User: The target is the CipC-like antibiotic response protein from Tremellales: MPGLLNKIKHKIDPTVSSHPLAIQRDEFLAVKPEAPVEKKAHFTHEVVGAAAAFEALKAYRHHQSENGGGRPTHARGKEMVAGLSAGYVVKLIEEKGLPFTSEKDKKKFQANATKSAHKDALRGLRDSGMYQAHELDPITDDEKHGHQL

The starting minibinder is: MKKLTLKEKGEEVLKEILKQLDPNEDPKVLNKKIALKGGKPKISLDVMYYVFQGFKEMVDKEKAKKKKNQ

A model of the two together, with the target as the first chain:
């Protein structure tokens, strides 16, 4: 299972800070769509948000290295990882088949997970090492409330 | 066999999403709708990177045109 091994390897990487929910995030990411409902029902919106932010930042970083260093500014990068993380929250909820009692509860969970993903994605981008200190915007409250990835 | 790059796939996905949206809406509203439409299981995060890159380039181009014409 190469994808799981790579995720464990990234968790151990000394340049990436441990998220306090990193274990639950990795467990959630490993959940298969056909898994029983009881294995899916315990994940919080913070865990789903952390997962979306982690994957969004990984994709963002990956494509910076492929494009030969033509990376966006920090301000533009924040917009991009925010969009990527928001879209990935939606994708993870649908792809994993997370259970909800109503569409209203699903939308509320999705909104809360998106807010959590936003904070983690912005904090993760700041802490990623992709930008030098003079390139960074002043830290915002959203970034202060995000966790390192 | 014809294979598209991730960037070319992203450009195609962006075009398809924008066909479903009102092009006159505020770019911030469009960005949110693009994120929601891109949440379909079969659209990869790597493809979505190029969707957002293409959309941001379009928005920047339009802003630059308006700024120069004023």
């Amino acid at each position: 299972m190469p994808g799981l091994l790579n995720k464990i390897k990234h968790k151990i990487d000394p340049t990436v800070s441990s998220h306090p929910l990193a274990i639950q995030r990795d467990e959630f990411l490993a959940v298969k769509p056909e898994a029983p409902v009881e294995k899916k029902a315990h994940f919080t919106h913070e865990v789903v948000g952390a997962a979306a932010a982690f994957e969004a930042l990984k994709a963002y970083r990956h494509h910076q290295s492929e494009n030969g260093g033509g990376r966006p500014t920090h301000a533009r990068g924040k917009e991009m990882v925010a969009g990527l993380s928001a879209g990935y929250v939606v994708k993870l909820i649908e792809e994993k088949g997370l259970p909800f009692t109503s569409e209203k509860d699903k939308k509320k969970f999705q909104a809360n997970a998106t807010k959590s993903a936003h904070k983690d994605a912005l904090r993760g981008l700041r802490d990623s090492g992709m930008y030098q200190a003079h390139e960074l915007d002043p830290i915002t409250d959203d970034e202060k409330h995000g966790h390192q990835l | 066999m014809k294979k598209l790059t991730l960037k070319e796939k992203g450009e195609e996905v962006l075009k398809e999403i924008l066909k479903q949206l009102d092009p006159n809406e505020d770019p911030k509203v469009l960005n949110k709708k693009i994120a929601l439409k891109g949440g379909k299981p079969k659209i990869s995060l790597d493809v979505m990177y190029y969707v957002f890159q293409g959309f941001k380039e379009m928005v920047d181009k339009e802003k630059a045109k308006k700024k120069k014409n004023q």

Where do they meet?

Advisor: The site is mostly helical. On the binder's third helix, Leu45, Tyr49 and Phe52 cover a largely nonpolar target patch including Met80, Leu84 and Tyr88, while Asp46 and Tyr50 hydrogen-bond to target His63. The preceding binder loop holds target Lys91 through its backbone. All structures and binding changes here come from computation, not measurement.

User: Each step edits the best design so far, the parent sequence. What does L6Y+Y49Q do?

Advisor: The calculation disfavors it. Binder Leu6 only grazes the target, but Tyr49 lies against target Tyr60, His63 and Met80 and hydrogen-bonds to Gln64. Losing that ring may be the cost, though the variant has no reliable pose.

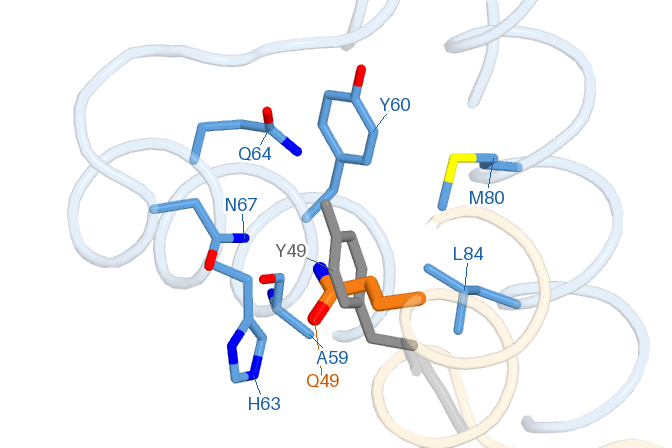
Y49Q overlaid on the parent pose near target Tyr60, His63 and Met80, with the old side chain gray, the new orange and target residues blue. The close-ups each come from a single predicted structure, whose polar contacts are dashed; the text follows the consensus of the predictions, so the two can differ.

User: And A35I+D46E?

Advisor: This pair is disfavored too. It enlarges binder Ala35, near target Gly83, and lengthens the acid bonded to target His63. With the variant's placement uncertain, neither swap can be singled out.

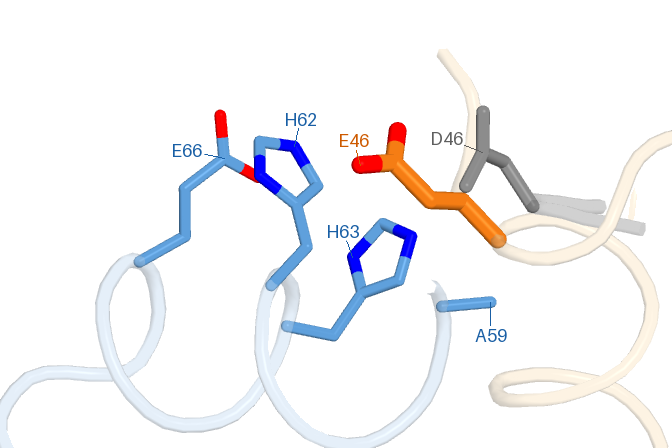
D46E overlaid on the parent pose near target His63.

User: What about L6T+F52N+Q53L?

Advisor: The modelled interface deteriorates, and no dependable pose emerges. Binder Leu6 and Gln53 are peripheral, whereas Phe52 covers target Gly83 and Leu84, a surface that probably suits polar asparagine poorly.

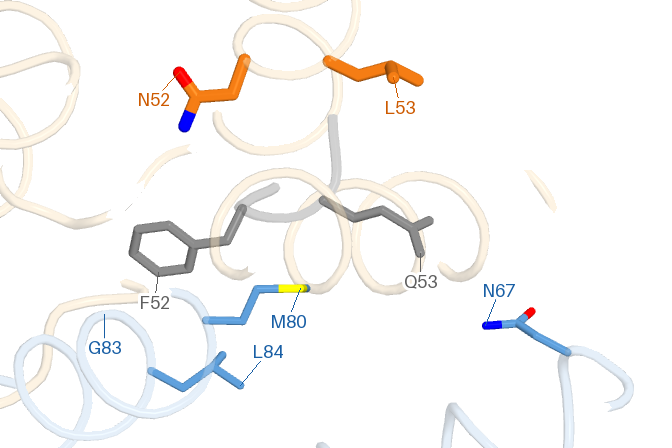
F52N+Q53L overlaid on the parent pose near target Met80, Gly83 and Leu84.

User: N31F?

Advisor: It is disfavored. Asn31, on the binder's second helix, has no persistent target contact, and the variant cannot be placed confidently, so contacts offer no explanation.

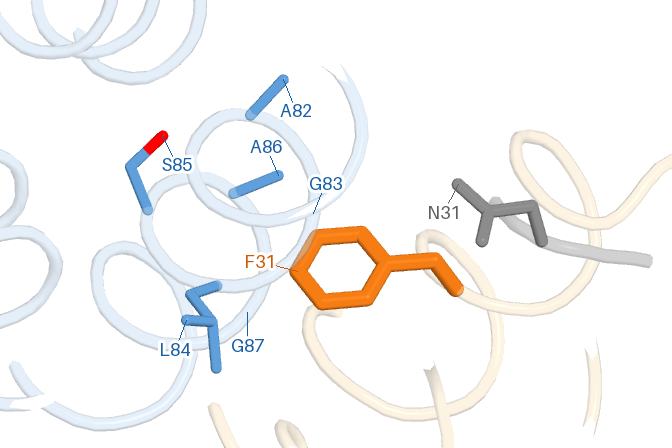
N31F overlaid on the parent pose near target Gly83, Ala86 and Gly87.

User: How does G39A+Q53M fare?

Advisor: The modelled interface improves greatly, making this the parent sequence. Both old residues merely brush the target. Now binder Ala39 rests against target Lys91, Glu94 and Glu95, and binder Met53 against target Met80 and Leu84. The added packing plausibly outweighs a lost backbone bond from binder Pro41 to target Lys91, though the swaps share the credit.

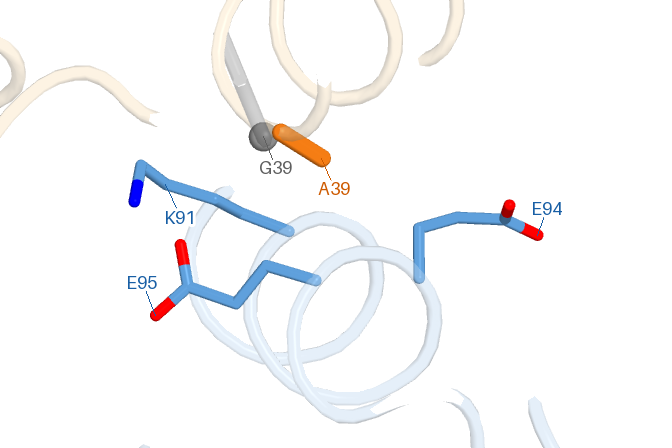
G39A in the new pose beside target Lys91, Glu94 and Glu95.

User: And A39G+M53E?

Advisor: The calculation disfavors it. Binder Gly39 and Pro41 gain backbone hydrogen bonds to target Lys91, but the alanine's packing disappears and Glu53 hardly reaches target Met80. Nonpolar contact seems worth more here than those bonds.

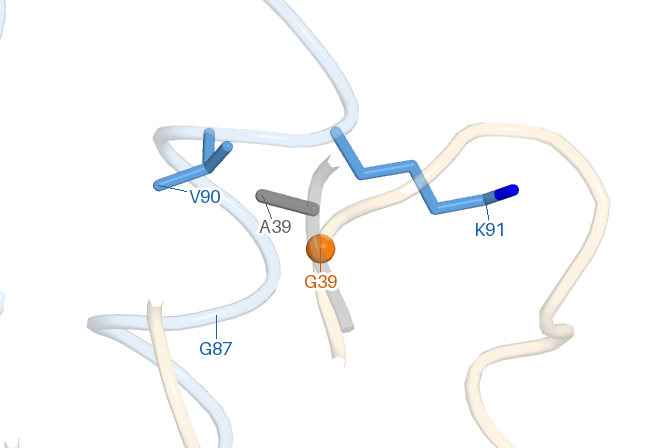
A39G in the new pose beside target Gly87, Val90 and Lys91.

User: What comes of L6K+A35I+K56G?

Advisor: The modelled interface deteriorates sharply. Binder position 35 moves from target Gly87, Val90 and Lys91 to Gly83 and Ala86, while binder Lys6 finds no steady partner. Glycine at 56 relieves a like-charge approach to target Arg76, but sacrifices a salt bridge to Glu79 and may loosen the binder helix.

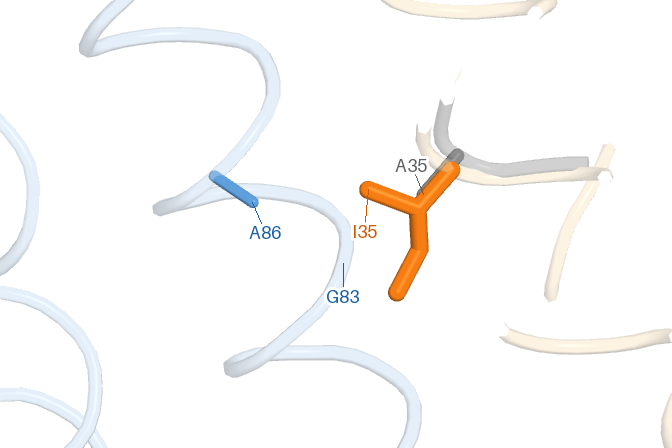
A35I in the new pose beside target Gly83 and Ala86.

User: N31W+A39F+Y50R?

Advisor: This step is strongly disfavored and yields no trustworthy pose. It adds bulky rings to the binder's second helix and removes the tyrosine bonded to target His63. Either could hurt.

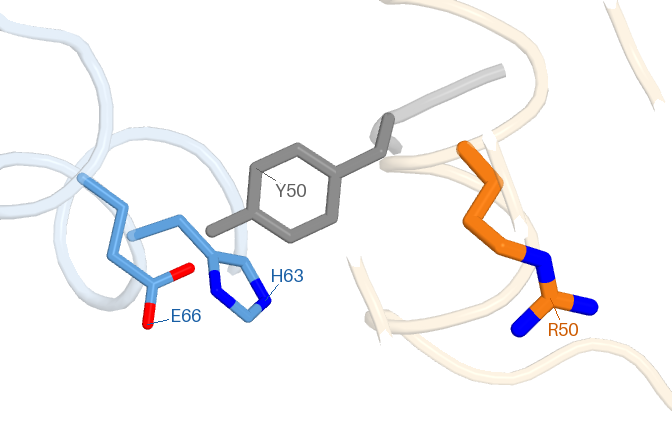
Y50R overlaid on the parent pose near target His63 and Glu66.

User: What does A35I do alone?

Advisor: The modelled interface deteriorates markedly. Binder Ile35 keeps target Gly87 and Val90 but trades Lys91 for Ala86, and new contacts from binder Lys40 and Met48 do not compensate. In this parent, a branched side chain may fit poorly between closely spaced helices.

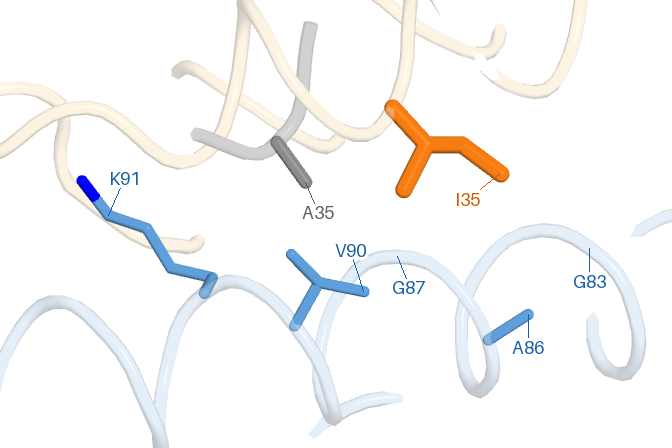
A35I beside target Ala86, Gly87, Val90 and Lys91.

User: And N31F on the current parent?

Advisor: The calculation favors it, and it joins the parent sequence. Where asparagine only skims the surface, binder Phe31 lies on target Ala86 and Gly87, whose small size leaves room for a ring. The backbones of binder Gly38 and Lys40 also bond to target Lys91. The same swap is disfavored without G39A+Q53M, so its value depends on context.

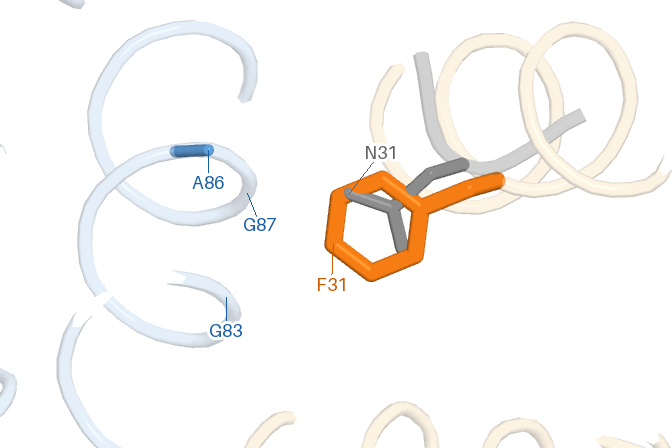
N31F beside target Gly83, Ala86 and Gly87.

User: What about K40D+Y49F+K56F?

Advisor: The modelled interface improves, and all three swaps carry forward. Binder Asp40 keeps the backbone bond to target Lys91. Binder Phe49 stays on target His63, exchanging Ala59 and Leu84 for Tyr60, Gln64 and Met80. Binder Phe56 gives up the salt bridge but lies across target Arg76, Glu79 and Met80, plausibly replacing charge repulsion with packing. The pose also shifts, drawing binder Phe31 off target Ala86 and Gly87, so no single cause stands out.

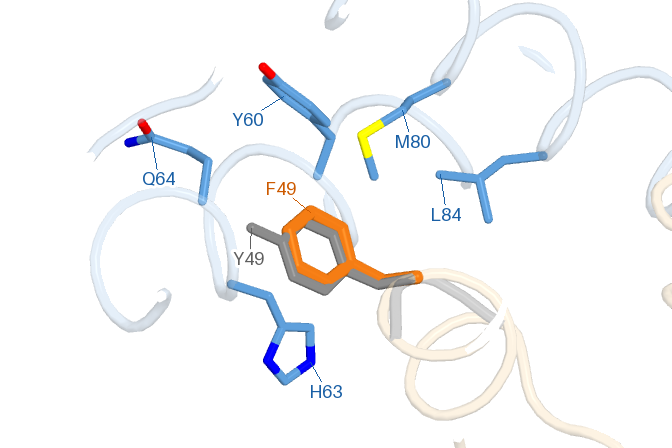
Y49F in the new pose beside target Tyr60, His63, Gln64 and Met80.

User: D40E+D46L?

Advisor: It is heavily disfavored. Binder Glu40 preserves the backbone bond, but Leu46 settles against target Ala59 and His62 and cannot hydrogen-bond to His63 as aspartate does. That loss is the likelier cause.

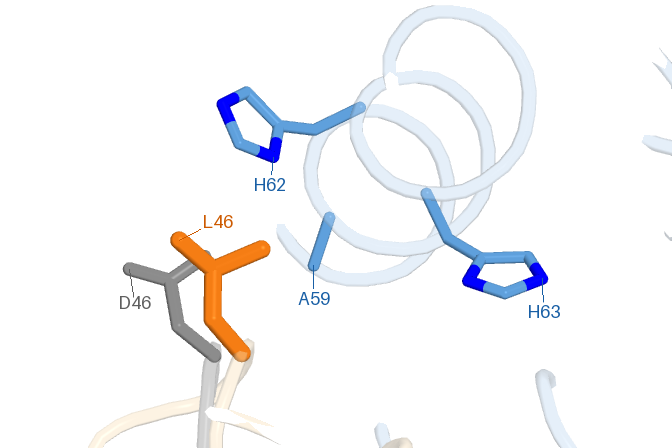
D46L beside target Ala59, His62 and His63.

User: How about A35I+F49Y+Y50H?

Advisor: The modelled interface holds about level, and the parent sequence stays. Binder Tyr49 adds a hydrogen bond to target Gln64, while binder His50 still touches target His63 but loses its bond. Binder Ile35 adds contact with target Ala86; its bulk may be tolerated in the shifted pose or offset by the other swaps.

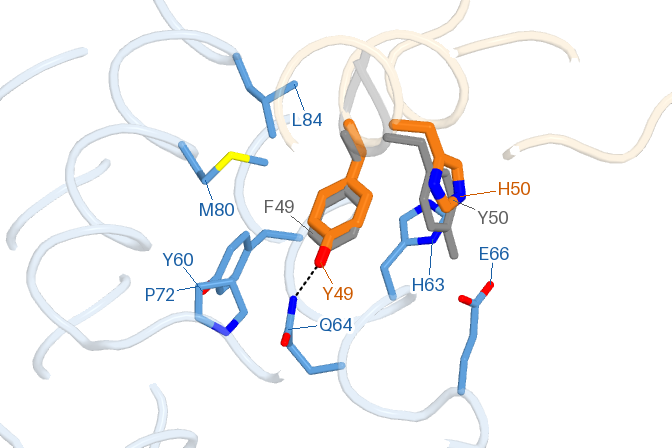
F49Y+Y50H beside target Tyr60, His63 and Gln64.

User: And G38T+L45R+F56L?

Advisor: The calculation strongly disfavors it. Binder Thr38 stays marginal and Leu56 keeps the ring's partners. Binder position 45 leaves target Glu55 and Leu84 for a salt bridge with Glu95, while binder Met53 loses target Pro72 and Met80. The charge pair apparently cannot replace that packing.

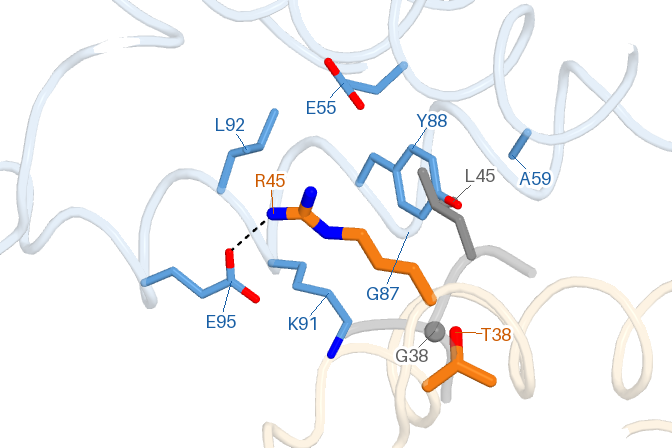
L45R+G38T beside target Glu55, Tyr88, Lys91 and Glu95.

User: What does D46E do alone?

Advisor: The modelled interface deteriorates. Binder Glu46 loses target His63, finds no stable replacement, and the pose shifts. Since the charge is unchanged, aspartate's shorter reach appears to matter.

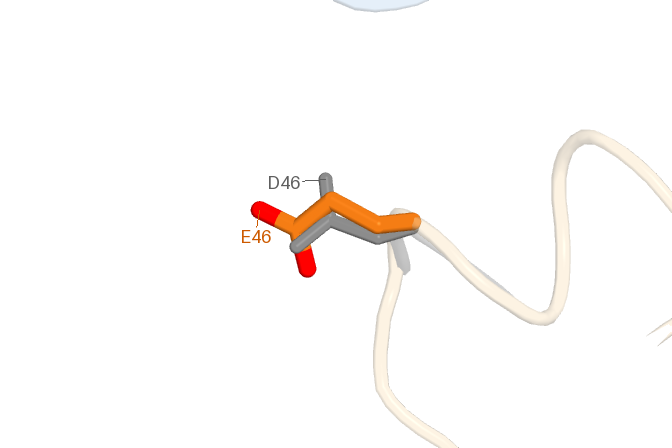
D46E in the new pose, with no target residue close enough to draw.

User: S44Y+D46S+F56E?

Advisor: This is strongly disfavored, with no credible pose. Binder Ser44 is peripheral, but the other swaps remove the aspartate holding target His63 and replace a ring with an acid near target Glu79, where repulsion is possible.

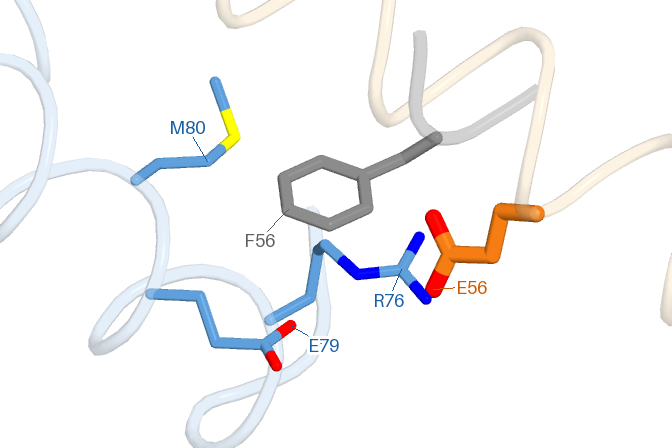
F56E overlaid on the parent pose near target Arg76, Glu79 and Met80.

User: What happens with L45M+M53S?

Advisor: The calculation disfavors the pair. Binder Met45 trades target Leu84 for Ala56 and Ala59. Binder Ser53 hydrogen-bonds to target Asn67 but gives up methionine's contact with Pro72 and Met80, again suggesting that nonpolar coverage matters there.

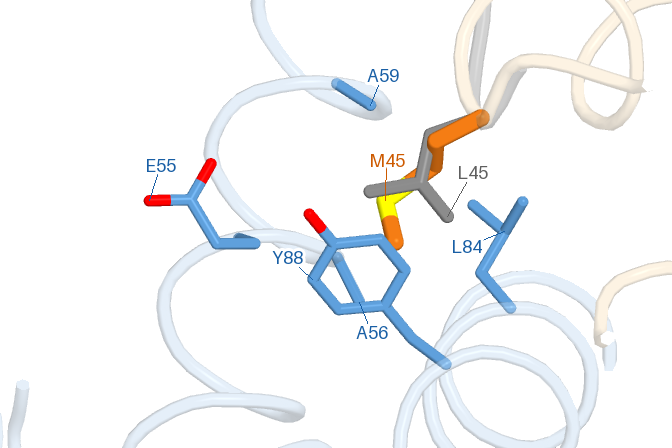
L45M beside target Ala56, Ala59, Leu84 and Tyr88.

User: And A35S+L45R?

Advisor: The modelled interface deteriorates substantially. Binder Ser35 still meets target Gly83. Binder Arg45 forms a salt bridge with target Glu55, but leaves Leu84 and approaches the like-charged Lys58. Contacts from binder Asp40, Phe49 and Met53 are lost too, so arginine may disturb the wider fit.

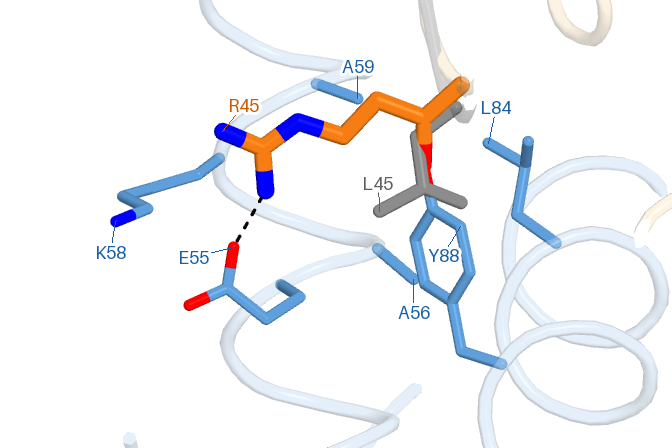
L45R beside target Glu55, Lys58, Leu84 and Tyr88.

User: Which design comes out best overall?

Advisor: The one carrying N31F+G39A+K40D+Y49F+Q53M+K56F. The calculation strongly favors it over the start, and its interface is predicted with confidence.

Its sequence is: MKKLTLKEKGEEVLKEILKQLDPNEDPKVLFKKIALKGADPKISLDVMFYVFMGFFEMVDKEKAKKKKNQ

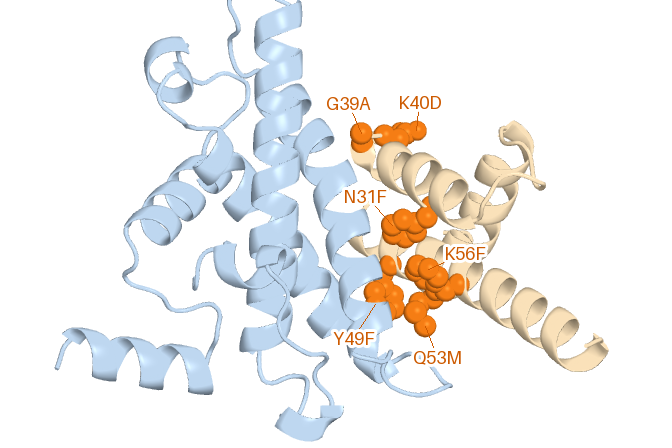
The final complex, with the target pale blue, the binder pale orange and side chains changed from the start as orange spheres.

User: What does this target want from a binder?

Advisor: The predictions favor a nonpolar face on the binder's third helix: Leu45 against target Leu84 and Tyr88, with rings at binder positions 49, 52 and 56 and methionine at 53 surrounding target Met80. Polar contacts frame that face. Binder Asp46 and Tyr50 bond to target His63, binder Asp60 pairs with target Arg76, and the binder backbone at 40 and 43 holds target Lys91. On the binder's second helix, they favor alanine at 35 and 39, and phenylalanine at 31 once Ala39 and Met53 are present.

They disfavor replacing binder Asp46, even with glutamate, and designs with arginine at 45 or with polar replacements at 52 or 53. Bulk at 35 is risky, and a new salt bridge or hydrogen bond generally does not make up for lost packing.